Side chains at the interface of a minibinder and an archaeal transcription regulator

The target was an archaeal transcription regulator of the Lrp/AsnC family, possibly a single domain of it.

Target sequence: MVVDHARLGFTNHVFMGVDALPERYLDVGKEFRKVPEIRHAWSSSGDHMFMLELLARDNDHLQDVSDRIRKIAGVTRICPAVVKEALKGEV

Starting minibinder: NEKGDISKEELEAFRKEIEKELEELFEDIRNHPDDPNWEDRLVEFHQEKVAIFLRRAKKPTPDKKKFLKWLNRLGFRILQFMAEMQ

Co-folded model of the target and the binder:
């Protein structure tokens, strides 16, 4: 039964903070272009160096994408945050 | 500043110097888009400025934290420029 899990949208939309060695900033940013699941990337003045928007089909896909991002040379930390609130009419 | 640690005033002067140099580099690249090394020039520019900052910033202070965040935002501007040049 697909009830609230599919309706929460968390499998489709993930935000991820990424920190990297300062000297690797541009190289890491260039590597993000090679990851098709990354829909958008921002420079963050908050807690993280980058903020990414990812699209993932399911938790296994999210884990695979996260692992690929984590392995980019110079990445020191990733912090995923799954969107839990469904928009009205997206059931 | 004479103790080897970069001062607030030196940080501001460095920021202005970086902004001027980057704008000149952007303009040069726009005028010579056939330069096969233009991406490397931007990467090396940013790496050099980061290296200078890390070497000269001895003690952690709020101003230095802000400056490093500004360098990251500058790096993002460079990424945007690279995307536009494709």
């Amino acid at each position: 039964m697909v009830v609230d899990h599919a309706r929460l949208g968390f499998t489709n939309h993930v935000f991820m903070g990424v920190d990297a060695l300062p000297e690797r900033y541009l190289d890491v940013g260039k590597e993000f272009r090679k990851v098709p699941e990354i829909r958008h990337a921002w420079s963050s003045s908050g807690d993280h160096m980058f903020m990414l928007e990812l699209l993932a089909r399911d938790n296994d896909h999210l884990q695979d994408v996260s692992d690929r991002i984590r392995k980019i040379a110079g990445v020191t930390r990733i912090c995923p945050a799954v969107v839990k609130e469904a928009l009205k009419g997206e059931v | 500043n004479e103790k080897g640690d970069i001062s607030k005033e030196e940080l501001e002067a460095f920021r202005k110097e970086i902004e001027k140099e980057l704008e000149e580099l952007f303009e040069d690249i726009r005028n010579h888009p056939d330069d096969p090394n233009w991406e490397d020039r931007l990467v090396e520019f940013h790496q050099e400025k980061v290296a200078i900052f890390l070497r000269r910033a001895k003690k952690p202070t709020p101003d230095k934290k802000k400056f490093l965040k500004w360098l990251n935002r500058l790096g993002f501007r460079i990424l945007q420029f690279m995307a536009e040049m494709q």

All structures and outcomes here were computed, with each effect judged by comparing predicted interfaces, and none was measured.

We began with R56L+K66R+N72Y+M82I. In the starting binder, N72 lay against the target's Y25 and shared a backbone hydrogen bond with it, M82 rested on the target's K30, and R56 and K66 had no lasting contact. Introducing these replacements decreased the predicted affinity, and no reliable binding arrangement emerged. A bulky tyrosine might have disturbed the fit at Y25, but with four replacements together we could not single one out. The starting binder remained the template, the best design so far and the one on which the next was built.

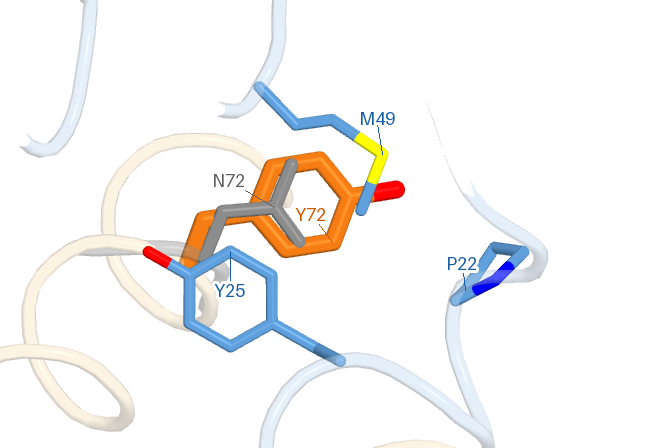
N72Y near the target's P22, Y25 and M49, with the old side chain gray, the new one orange and target residues blue. In every panel, a dashed line is a polar contact in that particular model; the discussion ignores those that don't recur across predictions.

Next came F76V, in the binder's third helix. The phenylalanine had covered the target's Y25 and the strand residues A41, W42 and S43. Per the model, F76V probably impaired recognition severely, and the binder could not be placed with confidence. Valine is hydrophobic too, but it was presumably too short to span a surface running from a helix across to a strand.

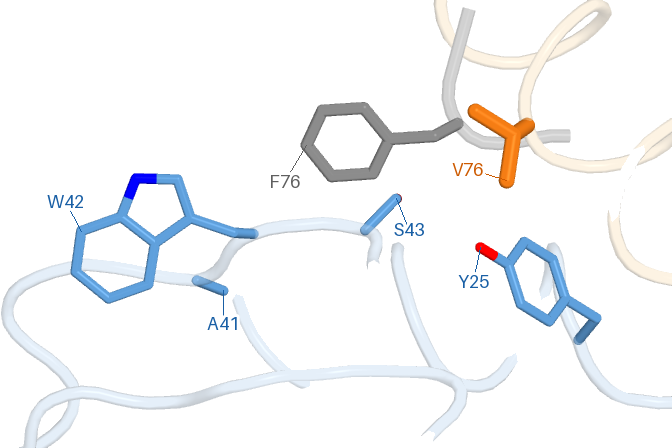
F76V with the target's Y25, A41, W42 and S43.

One position earlier, we had G75R. The binder's glycine had only grazed the target's Y25 and L26. Predicted affinity fell far below that of the template, with no dependable pose. A glycine with little contact can still matter, because having no side chain lets a helix approach closely, and arginine probably took up room that the target needed.

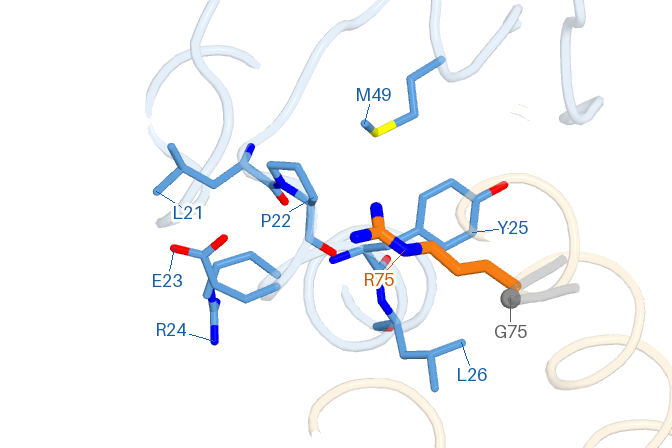
G75R overlaid on the template's pose, with the target's L21 through L26 and M49.

Q47L took us to the binder's second helix, where the glutamine lightly brushed the target's E23 and D27. Introducing Q47L sharply decreased the predicted affinity and left the complex uncertain. Both of those target residues are acidic, and a likely explanation is that leucine crowded their charged groups while offering no polar partner in return.

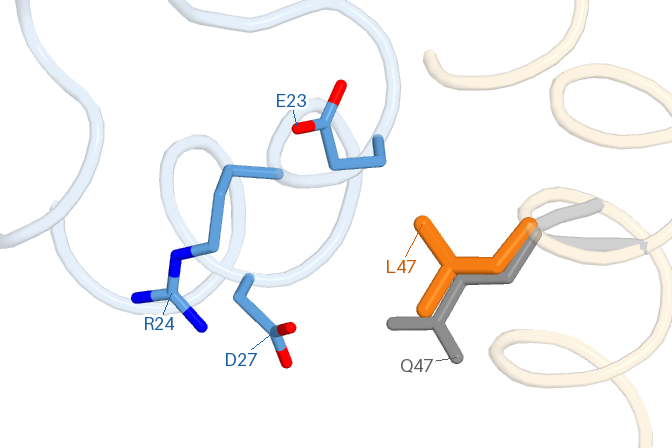
Q47L overlaid on the template's pose, with the target's E23, R24 and D27.

The same glutamine, at the edge of the target's E23 and D27, was then replaced in Q47K. Per the model, this probably enhanced recognition. The lysine lay along E23 and formed a salt bridge with D27, while elsewhere the binder's E39 gained a salt bridge with the target's K30. The target's positive R24 was close to the lysine, but attraction to the acidic pair apparently outweighed that repulsion. This design became the template.

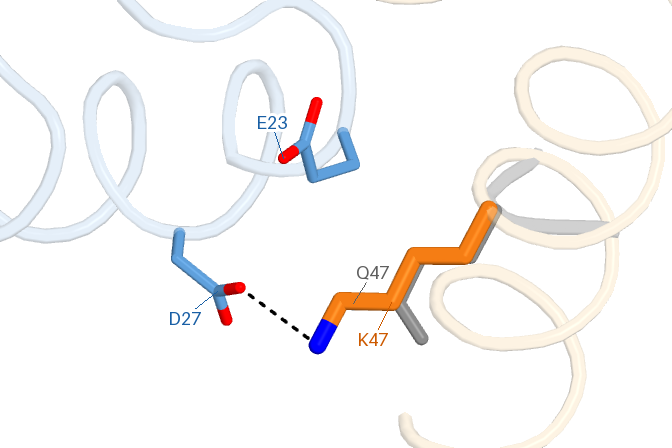
Q47K with the target's E23 and D27.

A helical turn away, V43A shortened a binder valine that sat against the target's L26. Computed affinity declined steeply from the template. The alanine hardly reached L26, and the salt bridge between the binder's E39 and the target's K30 disappeared. The smaller side chain may have loosened this end of the helix, so that the cost spread beyond its own contact. We kept the valine.

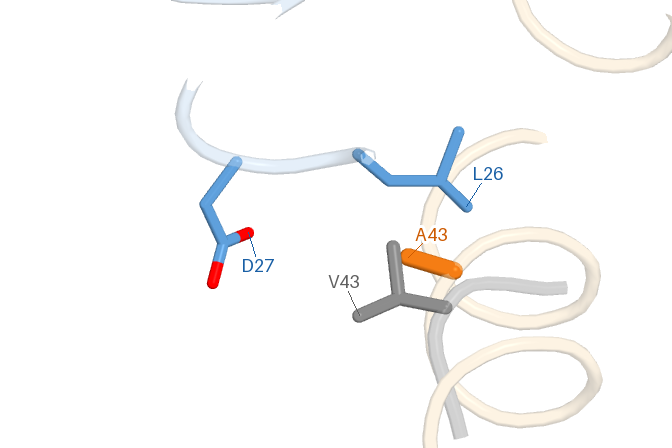
V43A with the target's L26 and D27.

Then came H46Y+K47G+N72T+Q86N. The binder's H46 had leaned on the target's Y25 and L26, and K47 had held the salt bridge to D27. N72 had its hydrogen bond to Y25 and now touched M49 as well, while Q86 had no regular partner. Introducing this set greatly decreased the predicted affinity, and no convincing complex formed in the model. Glycine cannot make the salt bridge and tends to weaken a helix, which made K47G a plausible cause, though the four effects could not be separated.

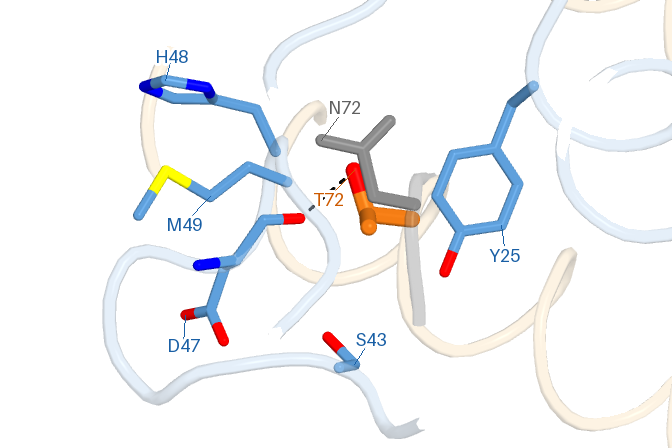
N72T with the target's Y25, S43, D47, H48 and M49.

N72R changed that binder asparagine alone, where it nestled against the target's Y25 and M49 and made its backbone hydrogen bond. Per the model, recognition was probably badly impaired, and the binder's placement became unreliable. The site seemed to suit the compact, neutral amide of asparagine, and a long, charged arginine may have been unable to reproduce that fit.

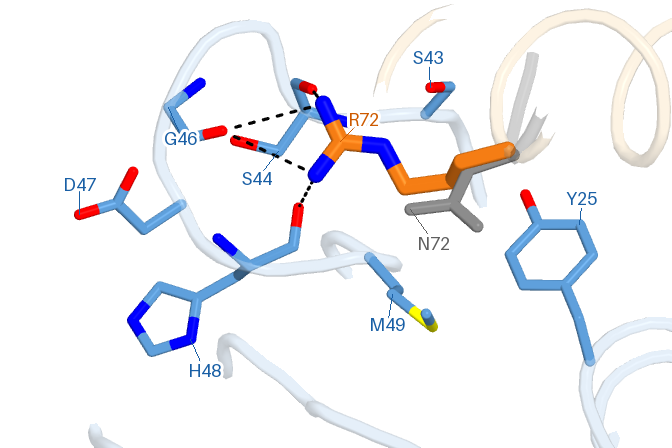
N72R with the target's Y25, S43, S44 and G46 through M49.

Back in the second helix, V50F replaced a binder valine that rested on the target's P22 and E23. Predicted affinity dropped well below the template's, without a trustworthy pose. Valine probably filled the available space already, so a rigid aromatic ring would have pushed the two helices apart.

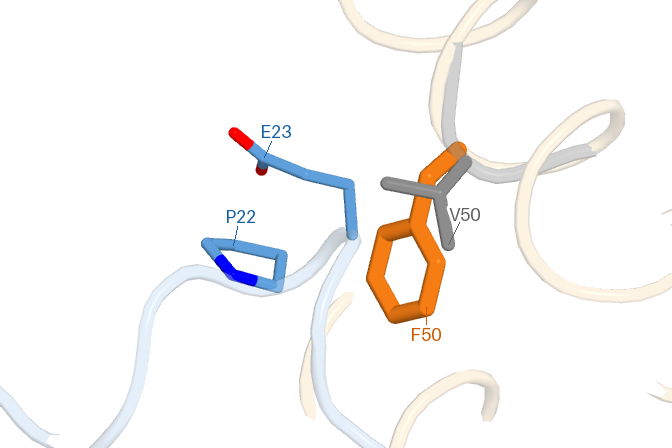
V50F overlaid on the template's pose, with the target's P22 and E23.

One turn farther along came L54Q, at a binder leucine that just skimmed the target's E23. Introducing L54Q increased the predicted affinity. The glutamine made only faint contact with P22 and E23, so the contacts alone did not explain the gain. A polar amide may simply be a better neighbour than leucine for a glutamate at the rim of an interface. The template now carried Q47K+L54Q.

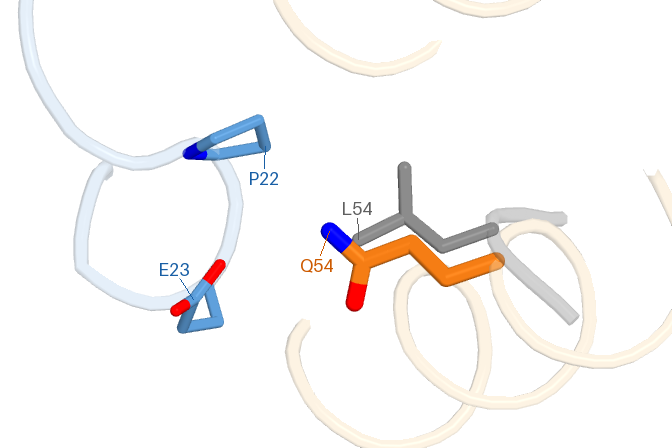
L54Q with the target's P22 and E23.

On that template we tried E39D+E44A+H46Y+A83E. The binder's E39 was by then forming salt bridges with the target's K30 and R33, H46 lay on Y25 and L26, and neither E44 nor A83 had a consistent contact. Per the model, the combination probably enhanced recognition. D39 kept the bridge to K30 but not to R33, Y46 stayed on Y25 and L26, E83 grazed R33, and A44 remained out of contact.

The larger tyrosine ring might have covered the hydrophobic patch better, but no replacement could claim the credit alone. The binder's V43 also stopped packing against L26, which suggested that the earlier cost of V43A involved more than that contact. All four replacements entered the template.

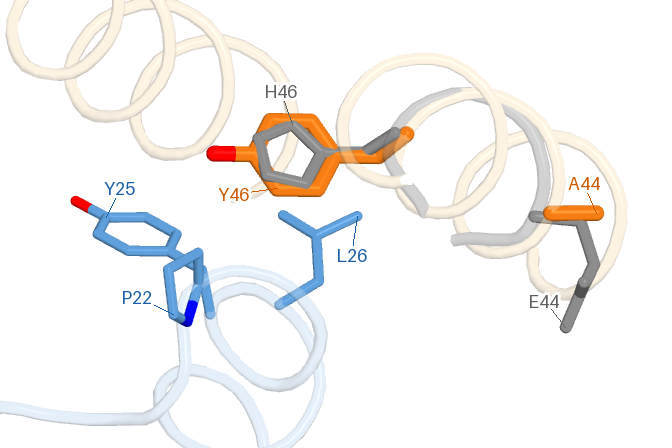
H46Y and E44A with the target's P22, Y25 and L26.

E84R reversed a charge near the end of the binder's third helix, where the glutamate had no persistent contact with the target. Computed affinity showed no real departure from the template. The arginine found no partner either, so the position was probably too remote for its charge to matter, and the replacement was not carried forward.

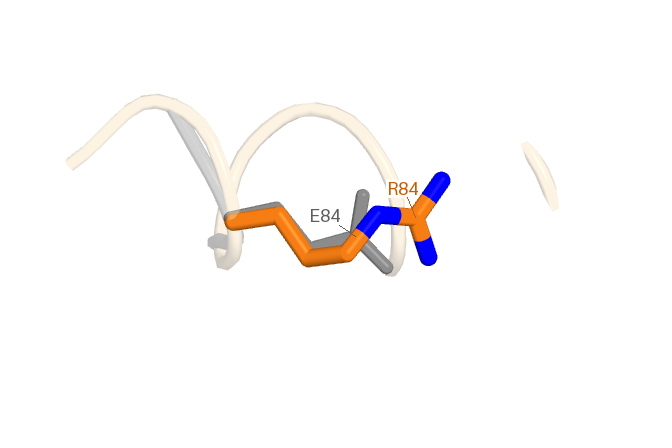
E84R, with no target residue near enough to be drawn.

In L68M, the binder residue was a leucine that only just reached the target's P22. Introducing L68M left the predicted affinity essentially unchanged. Methionine did settle more fully against the proline, but perhaps the extra contact was offset by the cost of restraining a flexible side chain. The template kept its leucine.

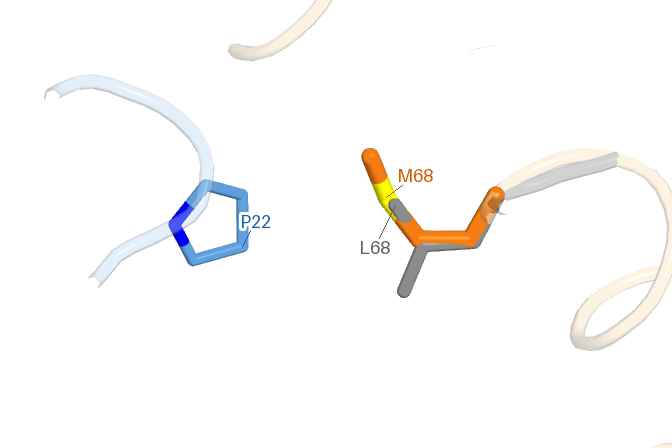
L68M with the target's P22.

We returned to the binder's lysine with K47R. It had been lying along the target's E23 and pairing with D27, close to R24. Per the model, K47R probably impaired recognition. Arginine kept the D27 salt bridge and stayed near R24, but lost the packing on E23, and a new salt bridge between the binder's E83 and the target's R33 did not make up the difference. Shape evidently mattered along with charge, and the slimmer lysine seemed to fit better.

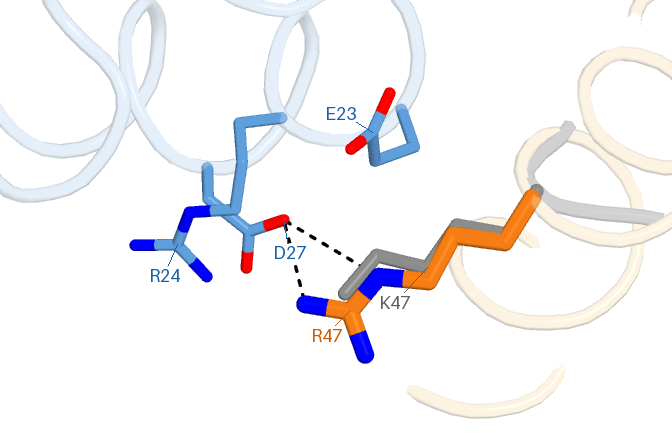
K47R with the target's E23, R24 and D27.

K47M replaced the same binder lysine, with its packing on the target's E23 and its bridge to D27. Predicted affinity declined sharply from the template, and the model found no secure pose. Methionine is similarly long and unbranched but has no charge. Together with the leucine result, this suggested that a nonpolar side chain was a poor match for these acidic residues.

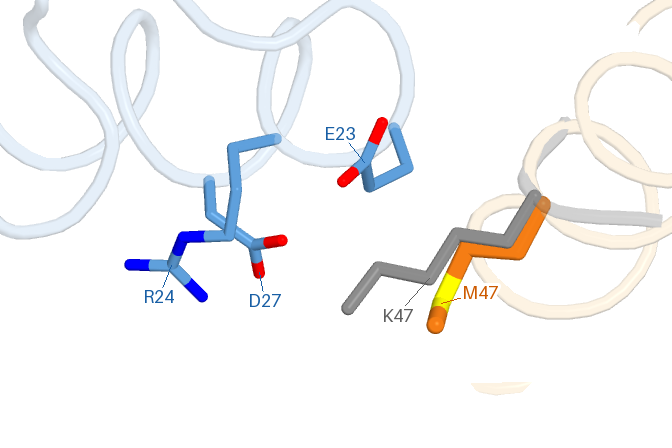
K47M overlaid on the template's pose, with the target's E23, R24 and D27.

Next was K47N+K69G+N72K+G75K. Besides the binder's K47 at the target's D27, this involved K69, which hydrogen bonded to the target's S45 backbone, N72 against Y25 and M49, and G75 beside Y25 and L26. Introducing the set greatly decreased the predicted affinity, leaving no credible arrangement. It removed the side chains behind a salt bridge and a hydrogen bond, and put long positive residues where arginine had already fared poorly. Any of these could have contributed.

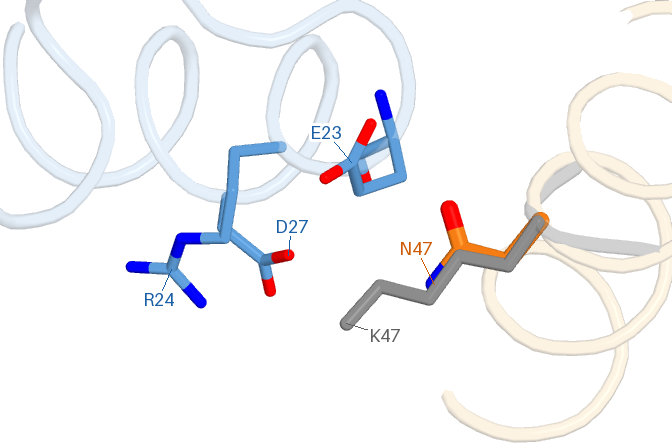
K47N overlaid on the template's pose, with the target's E23, R24 and D27.

L68I+F76Y+I78E+L79G lay entirely in the binder's third helix. L68 had brushed the target's P22, F76 had spanned Y25 and A41 through S43, I78 had rested on L26, and L79 had met Y25, L26, G29 and F50. Per the model, recognition was probably severely impaired, and the binding geometry could not be established. Glycine likely left a cavity, and glutamate would have put a charge against L26. We could not tell whether the two gentler replacements would have been tolerated alone.

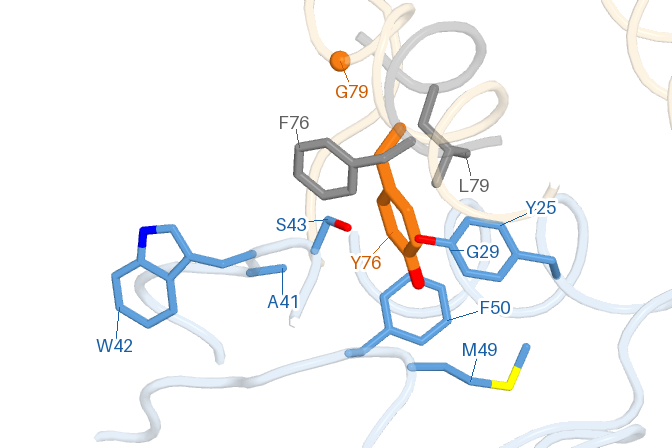
F76Y and L79G overlaid on the template's pose, with the target's Y25, G29, A41, W42, S43, M49 and F50.

E83K reversed the charge of a binder glutamate that made glancing contact with the target's R33. Predicted affinity stayed about level with the template. The lysine touched R33 just as lightly, and the binder's L79 gained a backbone hydrogen bond to that arginine. The contact at position 83 was probably too loose for either charge to count for much, and the template stood.

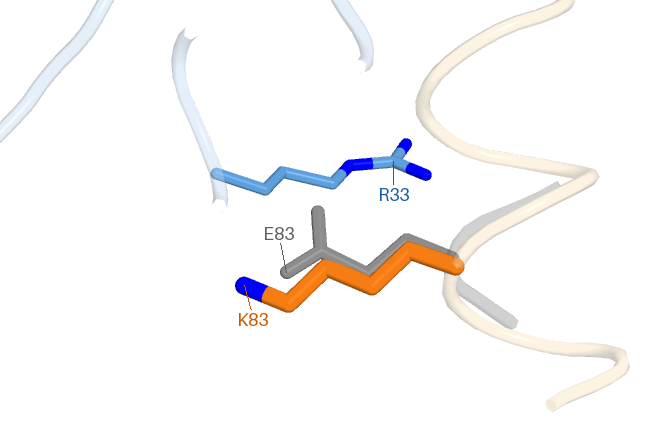
E83K with the target's R33.

The best design overall was therefore the one carrying E39D+E44A+H46Y+K47 in place of Q47, together with L54Q+A83E. It was predicted to bind far better than the starting binder, with a confidently modelled interface in which the binder's Q54 now hydrogen bonded to the target's E23.

Final minibinder: NEKGDISKEELEAFRKEIEKELEELFEDIRNHPDDPNWDDRLVAFYKEKVAIFQRRAKKPTPDKKKFLKWLNRLGFRILQFMEEMQ

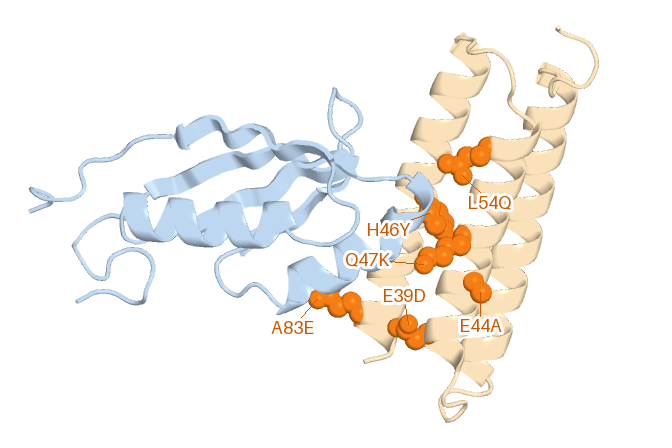
The whole final complex, with the target pale blue, the binder pale orange and side chains that differ from the start as orange spheres.

So what did this target want from a binder? The predictions favored a hydrophobic centre around the target's Y25 and L26, supplied by the binder's Y46, F76, I78 and L79, with the large ring of F76 reaching across to the target's strand. They favored close fits nearby: glycine at binder position 75, asparagine at 72, and valine at 43 and 50. Around that centre, they favored lysine at 47 for the target's E23 and D27 and a polar glutamine at 54. The best design also had an acidic residue at 39 and M82 against the target's K30, and K69 at the S45 backbone, though these were never varied alone.

The predictions argued against shrinking the binder's F76 or V43, putting bulky side chains at 50, 72 or 75, and using a nonpolar residue at 47, where even arginine fell short of lysine. Methionine at 68 and charge reversals at 83 and 84 made little computed difference.